# Mutating an antibody Fv against a DNA ligase BRCT domain

Target, the BRCT domain of *Limosilactobacillus reuteri* DNA ligase: NPDSEWNGRRVVLTGKLTEMTRGEAKSWLENHGAKVTESVSKKTDIVIAGADAGSKLTKAQNLGIDVWNEQQFSQAMKEEQ

Starting Fv, numbered sequentially along each chain: VH: EVKLVESEGGLVQPGSSMKFSCTASGFTLTNYDMAWVRQVPGKGLEWVANIYSYTGKKDYLDSLKSRFIISRDNAKNILYLQMSSLKSEDTATYYCARLFGPFIFRYWGQGTTLTVSS VL: DIVMTQSQKFMSTSVGDRVSVTCKASQNVDDRFAWYQQKPGQSPKALIYSISNRASGVPDRFTGSGSGTDFTLTINNVQSEDLAYFCQQYYEQTFTFGGGTKLEIK

The two are predicted to dock like this:
């Protein structure tokens, strides 16, 4: 969706989500134009961190990447609808 | 509807203190990274401070960090900017803003004007 | 500090024209680059992020291009409300804005 706020955003998912699976989150993001990747880098826009997030969260914090919890993601999804 | 409304501005003397509030509606303030940005006559836009949702960390423009404090009241859904030891160069229109993604100022309030003049 | 330079403070144009607003960063900012629009009496509005991605609700007559240090906002079909444009970098947790370019519309 080229008019989405997510279009072109590079997103990493980490940890366990409670309101959806990571696969569902990935599909939603990709349907809204985001680029979901497995690795955190300086080019990552947002890391969405669920429970028990591991080294990807630590790397995001060390690189100064914006980190969102599941509640922030759920709210942003609602705003897109 | 996302809405941000800054408190009334004013005219103050150098050395004074001032506190702006920003009332957020249409969203829960603590779920978003928030910022203050000011528009300085003749110099344009200047970032002032951020408060990050996930960590609660506060970042400031280096030249302001000894005099300016960003804070929030989660129960009232209000963002604050406390300014002390005001100088004439602090004269500006101050905007609160909600960020989206890495540091894009996506939603802005209407702005409130501070004038620091003797 | 990363300095963002918009070398033209004012640009004369007419309704219907195509205009290019430029911005130069003092160092490479990758794609951590945005454009903002400000109409008279209004607060700034995010227009373009990540060099070329239009923010939600922004018409396709606005396009962003460039890379690294040199960035361009192209405005097709200039309208009477198109007034001021500011660039912004957000590289490595720093934020600076250009001085702005104001369109003087005939």
């Amino acid at each position: 969706n080229p008019d989405s706020e997510w279009n072109g955003r590079r997103v990493v998912l980490t940890g366990k989500l409670t309101e959806m699976t990571r696969g569902e989150a990935k599909s939603w993001l990709e349907n809204h134009g985001a680029k979901v990747t497995e690795s955190v880098s300086k080019k990552t826009d947002i890391v969405i961190a669920g429970a028990d997030a591991g080294s990807k969260l630590t790397k995001a914090q060390n690189l100064g990447i914006d980190v969102w919890n599941e509640q922030q993601f759920s709210q942003a999804m609602k705003e897109e609808q | 509807e996302v809405k941000l409304v800054e408190s009334e501005g004013g005219l103050v003397q150098p050395g004074s203190s001032m506190k702006f509030s920003c009332t957020a509606s249409g969203f829960t303030l603590t779920n978003y990274d928030m910022a203050w940005v000011r528009q300085v006559p003749g110099k344009g836009l200047e970032w002032v401070a951020n408060i990050y949702s996930y960590t609660g960390k506060k970042d400031y423009l280096d030249s302001l960090k000894s005099r300016f404090i960003i804070s929030r009241d989660n129960a009232k859904n209000i963002l604050y900017l406390q300014m002390s030891s005001l100088k004439s160069e602090d004269t500006a229109t101050y905007y609160c803003a909600r960020l989206f993604g890495p540091f894009i100022f996506r939603y802005w309030g209407q702005g409130t004007t501070l004038t620091v003049s003797s | 500090d990363i300095v963002m330079t918009q070398s033209q403070k004012f640009m004369s144009t007419s309704v219907g024209d195509r205009v290019s607003v430029t911005c130069k960063a003092s160092q490479n900012v990758d794609d951590r680059f945005a454009w903002y629009q400000q109409k008279p009496g209004q607060s700034p509005k995010a227009l373009i992020y990540s060099i070329s991605n239009r923010a939600s609700g922004v018409p396709d007559r606005f396009t962003g291009s460039g890379s690294g240090t040199d960035f361009t906002l192209t405005i097709n079909n200039v309208q009477s409300e198109d007034l001021a444009y500011f660039c912004q970098q957000y590289y490595e947790q720093t934020f600076t804005f250009g001085g702005g370019t104001k369109l003087e519309i005939k």

All structures and binding outcomes here were computed rather than measured.

## Round 1: heavy-chain F100Y and light-chain Y49F

Heavy-chain Phe100 lay against target Glu5, Trp6, Arg9 and Trp68, while light-chain Tyr49 touched Arg9 and hydrogen-bonded to the Asn7 backbone. The double mutant was predicted to underperform the starting design.

Tyr100 bonded to target Trp6 and Glu80 but left Arg9 and Trp68, and Phe49 lost the backbone bond. Either loss could have been responsible.

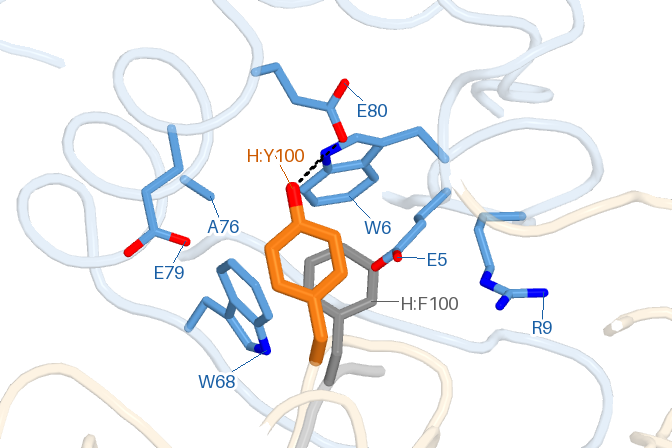
Heavy-chain F100Y near target Trp6, Trp68 and Glu80, with the old side chain gray, the new one orange and target residues blue. Throughout, dashed lines are the polar contacts of just the one model drawn; the text follows the consensus of the predictions, so the two can differ.

## Round 2: heavy-chain Y54W and light-chain R32W

Heavy-chain Tyr54 rested on target Val67, Trp68 and Asn69; light-chain Arg32 touched target Lys43 and formed a salt bridge with Asp45. Predicted binding fell sharply with the two tryptophans.

No reliable pose emerged, so contacts could not show which mutation did the harm.

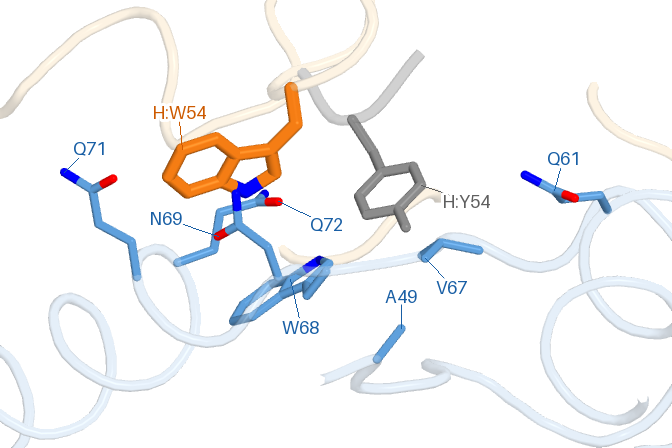
Heavy-chain Y54W, overlaid on the earlier pose, near target Val67, Trp68 and Asn69.

## Round 3: heavy-chain P102N

Heavy-chain Pro102 only grazed target Asp45. With asparagine there, the complex was predicted to be about as stable as before, and proline stayed.

Asn102 met target Asp66, while heavy-chain Tyr54 lost contact with target Trp68, perhaps an even trade.

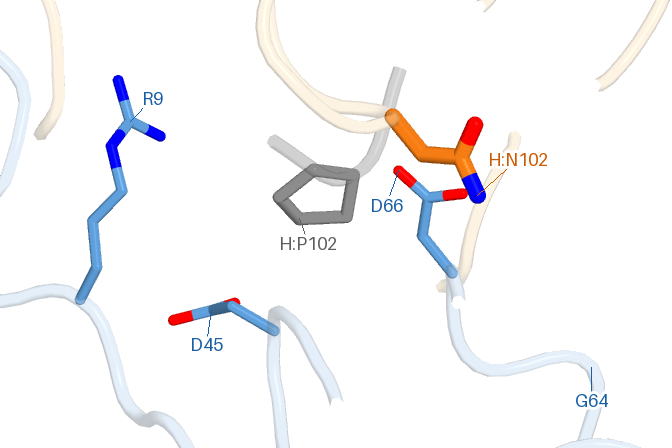
Heavy-chain P102N near target Asp45 and Asp66.

## Round 4: light-chain R32W

Light-chain Arg32, the partner of target Asp45, was now replaced alone. Against the starting design, modelled binding was far worse.

Again the pose was uncertain. Losing the salt bridge or accommodating a bulky ring probably did the damage. R32W could thus account for round 2, leaving the effect of Y54W unknown.

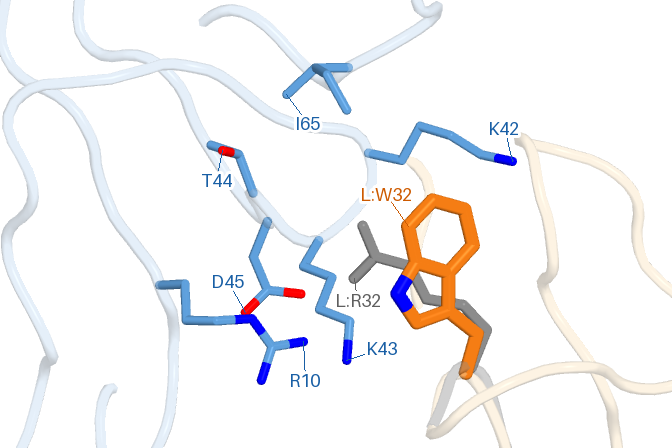
Light-chain R32W, overlaid on the earlier pose, near target Lys43 and Asp45.

## Round 5: heavy-chain D33N and R106A

Heavy-chain Asp33 sat near the like-charged target Asp66, and heavy-chain Arg106 formed a salt bridge with target Glu5. The mutant was predicted to trail the starting design.

Asn33 hydrogen-bonded to Asp66, but Ala106 made no lasting contact. The lost salt bridge likely outweighed any relief from repulsion.

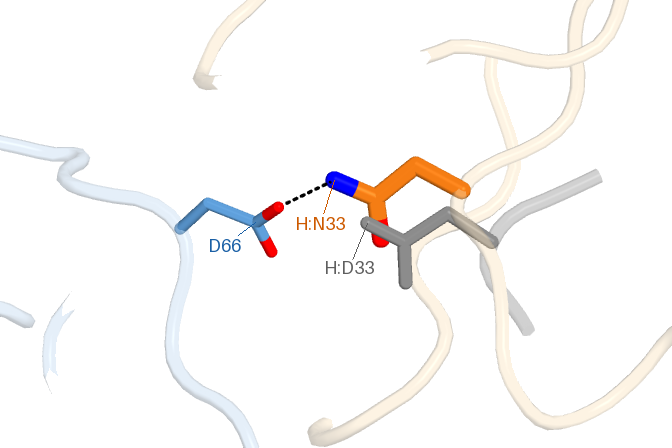
Heavy-chain D33N beside target Asp66.

## Round 6: heavy-chain N31Y and light-chain Y49K

Heavy-chain Asn31 bonded through its backbone to target Gln72, and light-chain Tyr49 engaged target Asn7 and Arg9. Predicted binding rose greatly, and this variant became the current lead.

Tyr31 settled against target Gln71, while Lys49 touched target Glu5 and bonded to the backbones of Asp3 and Ser4. Heavy-chain Asp33, Tyr52 and Pro102 also gained contacts. Added aromatic surface and a flexible hydrogen-bond donor may both have helped, but neither was tested alone.

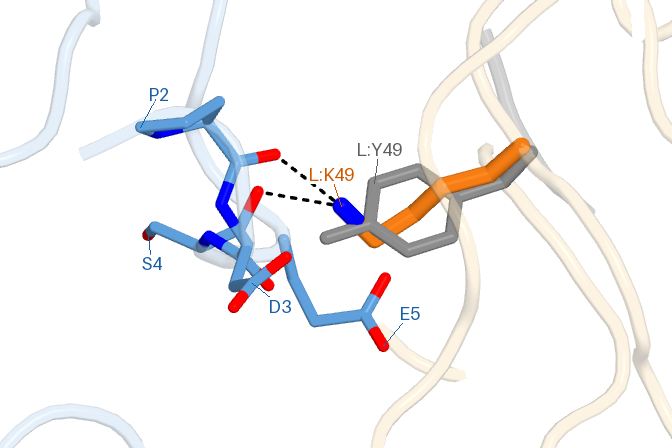
Light-chain Y49K near target Asp3, Ser4 and Glu5, with the old binder overlaid on the new pose.

## Round 7: light-chain K49L

Light-chain Lys49 donated hydrogen bonds to the target backbone at Asp3 and Ser4. With leucine, the modelled complex was less stable than with the current lead.

Leu49 still touched target Glu5 but could not make those bonds, suggesting that this position benefits from a polar group.

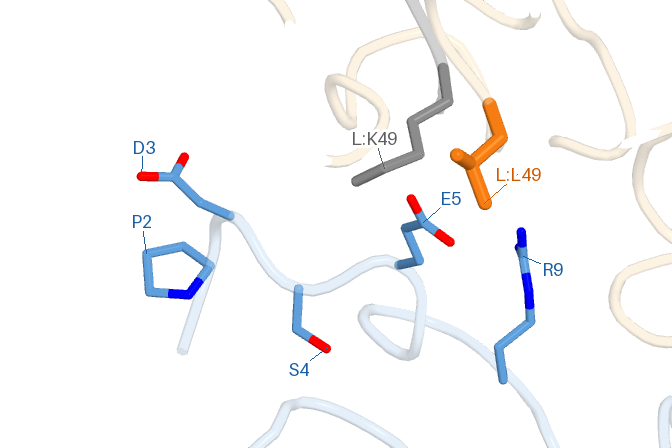
Light-chain K49L near target Asp3, Ser4 and Glu5.

## Round 8: heavy-chain Y52D and light-chain E92T

Heavy-chain Tyr52 leaned on target Asp66, and light-chain Glu92 on target Lys42. Relative to the current lead, the prediction was far worse.

Asp52 put a negative charge beside Asp66, Thr92 had no stable partner, and the pose shifted, taking CDR-H3 packing off target Ile46. Repulsion plausibly contributed, though E92T may have too.

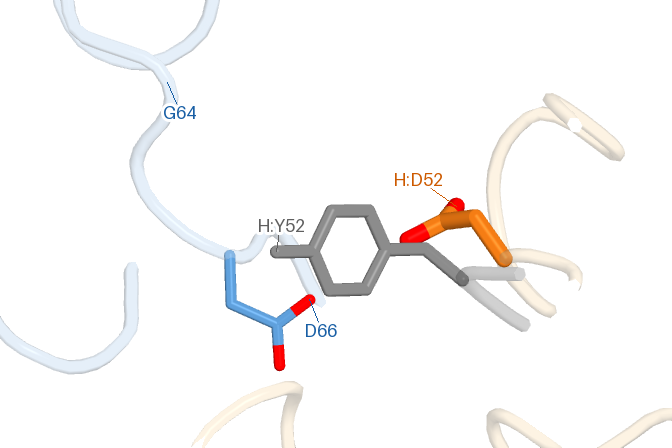
Heavy-chain Y52D near target Gly64 and Asp66.

## Round 9: light-chain D30S

Light-chain Asp30, in CDR-L1, formed a salt bridge with target Lys43. The serine variant was predicted to underperform the current lead.

Ser30 merely brushed target Arg10. Contacts rearranged elsewhere, but apparently did not make up for the missing charge pair.

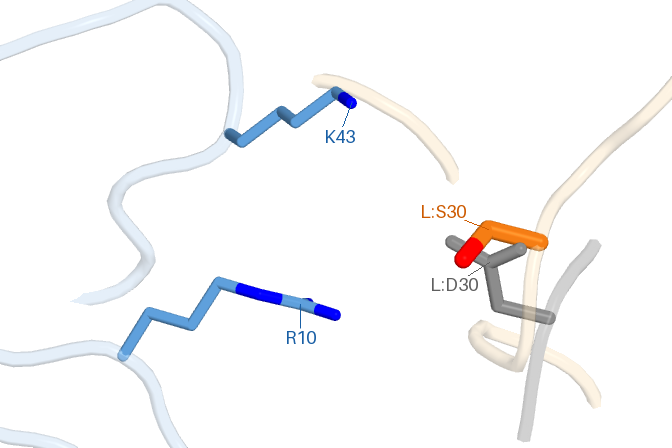
Light-chain D30S near target Arg10 and Lys43.

## Round 10: heavy-chain D33Y and light-chain R32T

Heavy-chain Asp33 hydrogen-bonded to target Gln72, while light-chain Arg32 touched target Arg9 and paired with Asp45. Computed binding dropped far below the current lead's.

In a shifted pose, Tyr33 met target Arg9, Thr32 scarcely reached target Arg10, and heavy-chain Arg98 lost its salt bridge to target Glu79. This fitted Arg32 being an anchor, although D33Y may have shared the blame.

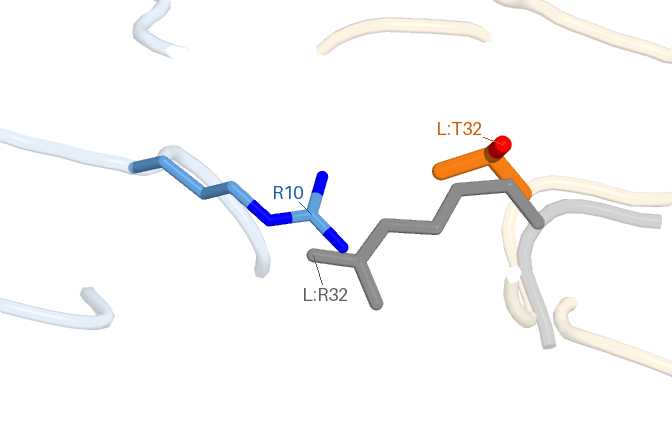
Light-chain R32T near target Arg10, with the old binder overlaid on the new pose.

## Round 11: heavy-chain G101P

Heavy-chain Gly101, in CDR-H3, made only glancing contact with target Ile46, Asp66 and Trp68. Proline gave a more stable predicted complex and was carried forward.

Pro101 packed against all three. The pose shifted, bringing heavy-chain Tyr32 onto target Trp68 and heavy-chain Tyr54 onto target Leu57. The ring probably filled space over a largely hydrophobic patch and may have stiffened the loop.

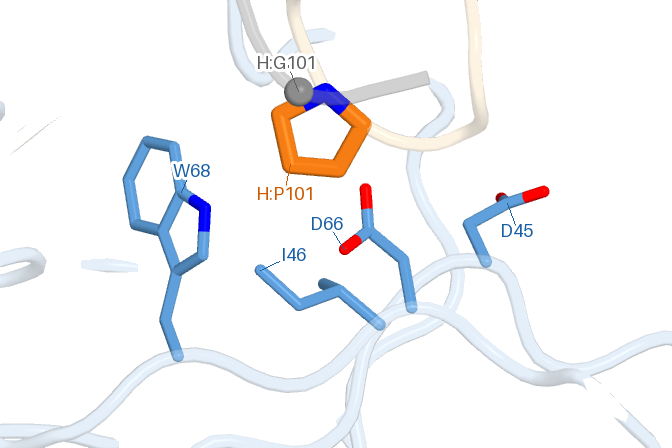
Heavy-chain G101P near target Ile46, Asp66 and Trp68.

## Round 12: heavy-chain P102E and light-chain D30W

Heavy-chain Pro102 now rested on target Arg9 and Asp45, while light-chain Asp30 hardly reached target Lys43. Against the current lead, modelled binding was worse.

Glu102 gained a salt bridge to Arg9 but sat against the like-charged Asp45, and heavy-chain Pro101 left target Ile46 and Asp66. Trp30 only skimmed target Lys42. Repulsion and lost packing may have outweighed the new bridge.

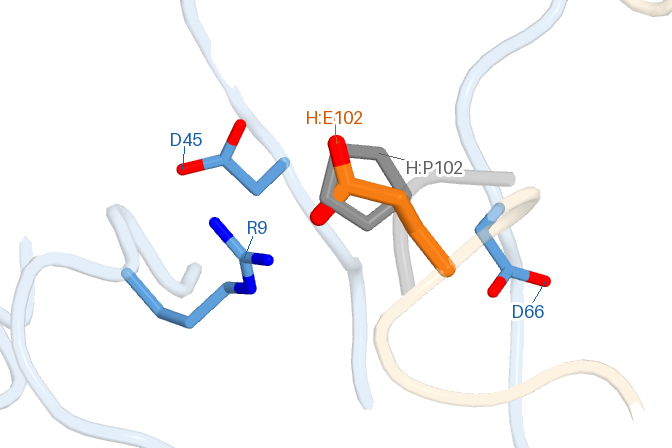
Heavy-chain P102E near target Arg9, Asp45 and Asp66.

## Round 13: heavy-chain D33N and light-chain K49Y

Heavy-chain Asp33 still faced target Asp66. Light-chain Lys49 now bonded to the target's Glu5 backbone but lay against its positively charged Arg9. The double mutant was predicted to outperform the current lead and replaced it.

Asn33 hydrogen-bonded to Asp66, and the restored Tyr49 to Arg9 and the target's Asn7 backbone. Each mutation exchanged a like-charge encounter for hydrogen bonding, a likely source of the joint gain. Unlike in round 5, heavy-chain Arg106 remained in place.

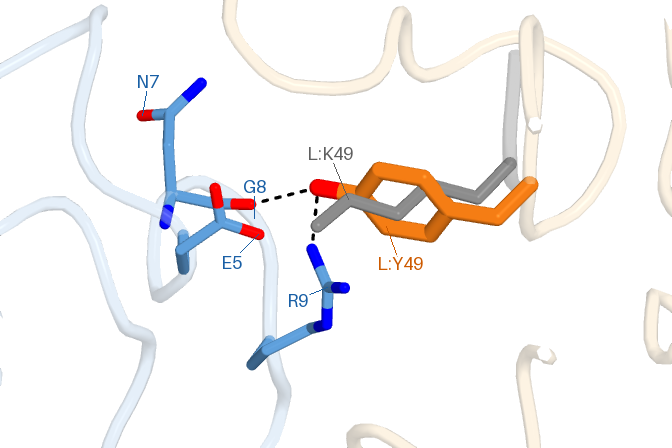
Light-chain K49Y near target Glu5, Asn7 and Arg9.

## Round 14: light-chain Y49D

Light-chain Tyr49, a framework residue, engaged target Asn7 and Arg9. Aspartate left predicted binding essentially unchanged, so the current lead kept tyrosine.

Asp49 formed a salt bridge with Arg9, which seemingly compensated for the tyrosine's contacts.

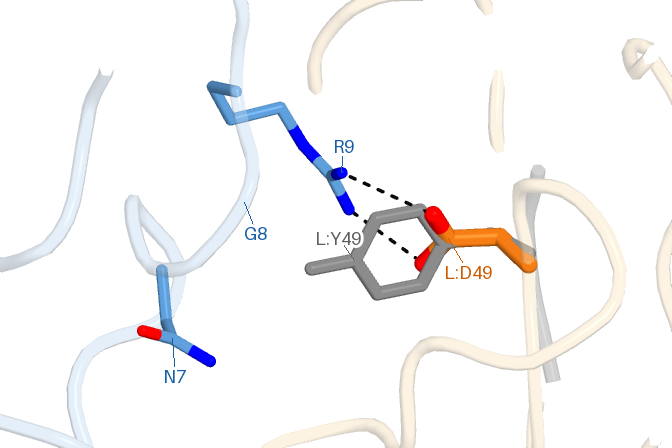
Light-chain Y49D near target Asn7 and Arg9.

## Round 15: light-chain N53A

Light-chain Asn53, in CDR-L2, lightly touched target Gly8. With alanine, the complex was predicted to be about as stable as before, and the current lead stood.

Ala53 made no persistent contact, so there was probably little to lose here.

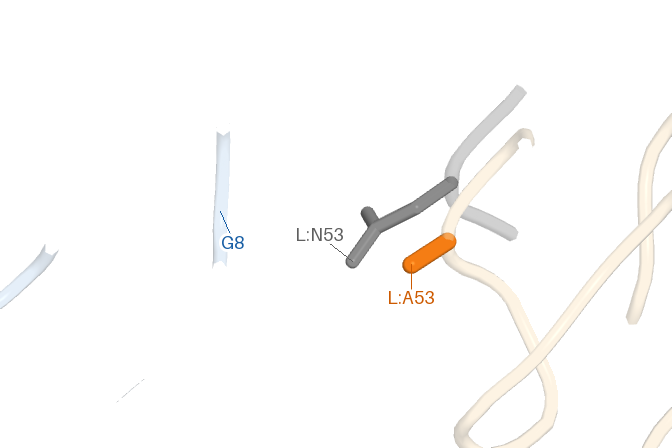
Light-chain N53A near target Gly8.

## The final design

The best design came from round 13 and was predicted to bind far better than the start, with a confidently modelled interface. It carried heavy-chain N31Y, D33N and G101P, while the light chain had returned to its original sequence.

Final sequence: VH: EVKLVESEGGLVQPGSSMKFSCTASGFTLTYYNMAWVRQVPGKGLEWVANIYSYTGKKDYLDSLKSRFIISRDNAKNILYLQMSSLKSEDTATYYCARLFPPFIFRYWGQGTTLTVSS VL: DIVMTQSQKFMSTSVGDRVSVTCKASQNVDDRFAWYQQKPGQSPKALIYSISNRASGVPDRFTGSGSGTDFTLTINNVQSEDLAYFCQQYYEQTFTFGGGTKLEIK

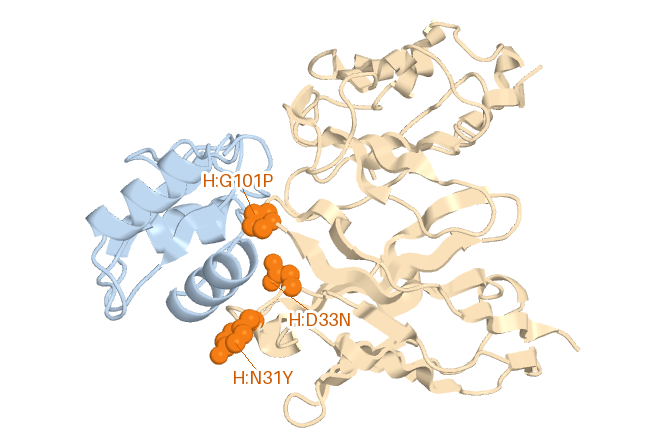
The final complex, with the target pale blue, the binder pale orange and side chains differing from the start as orange spheres.

## What this target wants

The predictions favored rings around target Trp68, supplied by heavy-chain Tyr32, Tyr54, Phe100 and Pro101. The last also covered target Ile46 and was the only mutation to help when tested alone. Heavy-chain Tyr31 extended the packing to target Gln71, Gln72 and Gln75.

They also favored keeping arginines opposite the target's acids: light-chain Arg32 at Asp45, heavy-chain Arg106 at Glu5 and the never-mutated heavy-chain Arg98 at Glu79. Near target Asp66, the best model used neutral heavy-chain Asn33 and Phe103. Light-chain position 49 favored a polar group, with tyrosine and aspartate comparable beside target Arg9.

The predictions argued against replacing light-chain Arg32 or making light-chain position 49 purely hydrophobic. Paired mutations also suggested avoiding acids at heavy-chain positions 33, 52 and 102, near target Asp66 or Asp45. Because neighbors changed when the pose moved, a charge that suited one lead could be out of place in the next.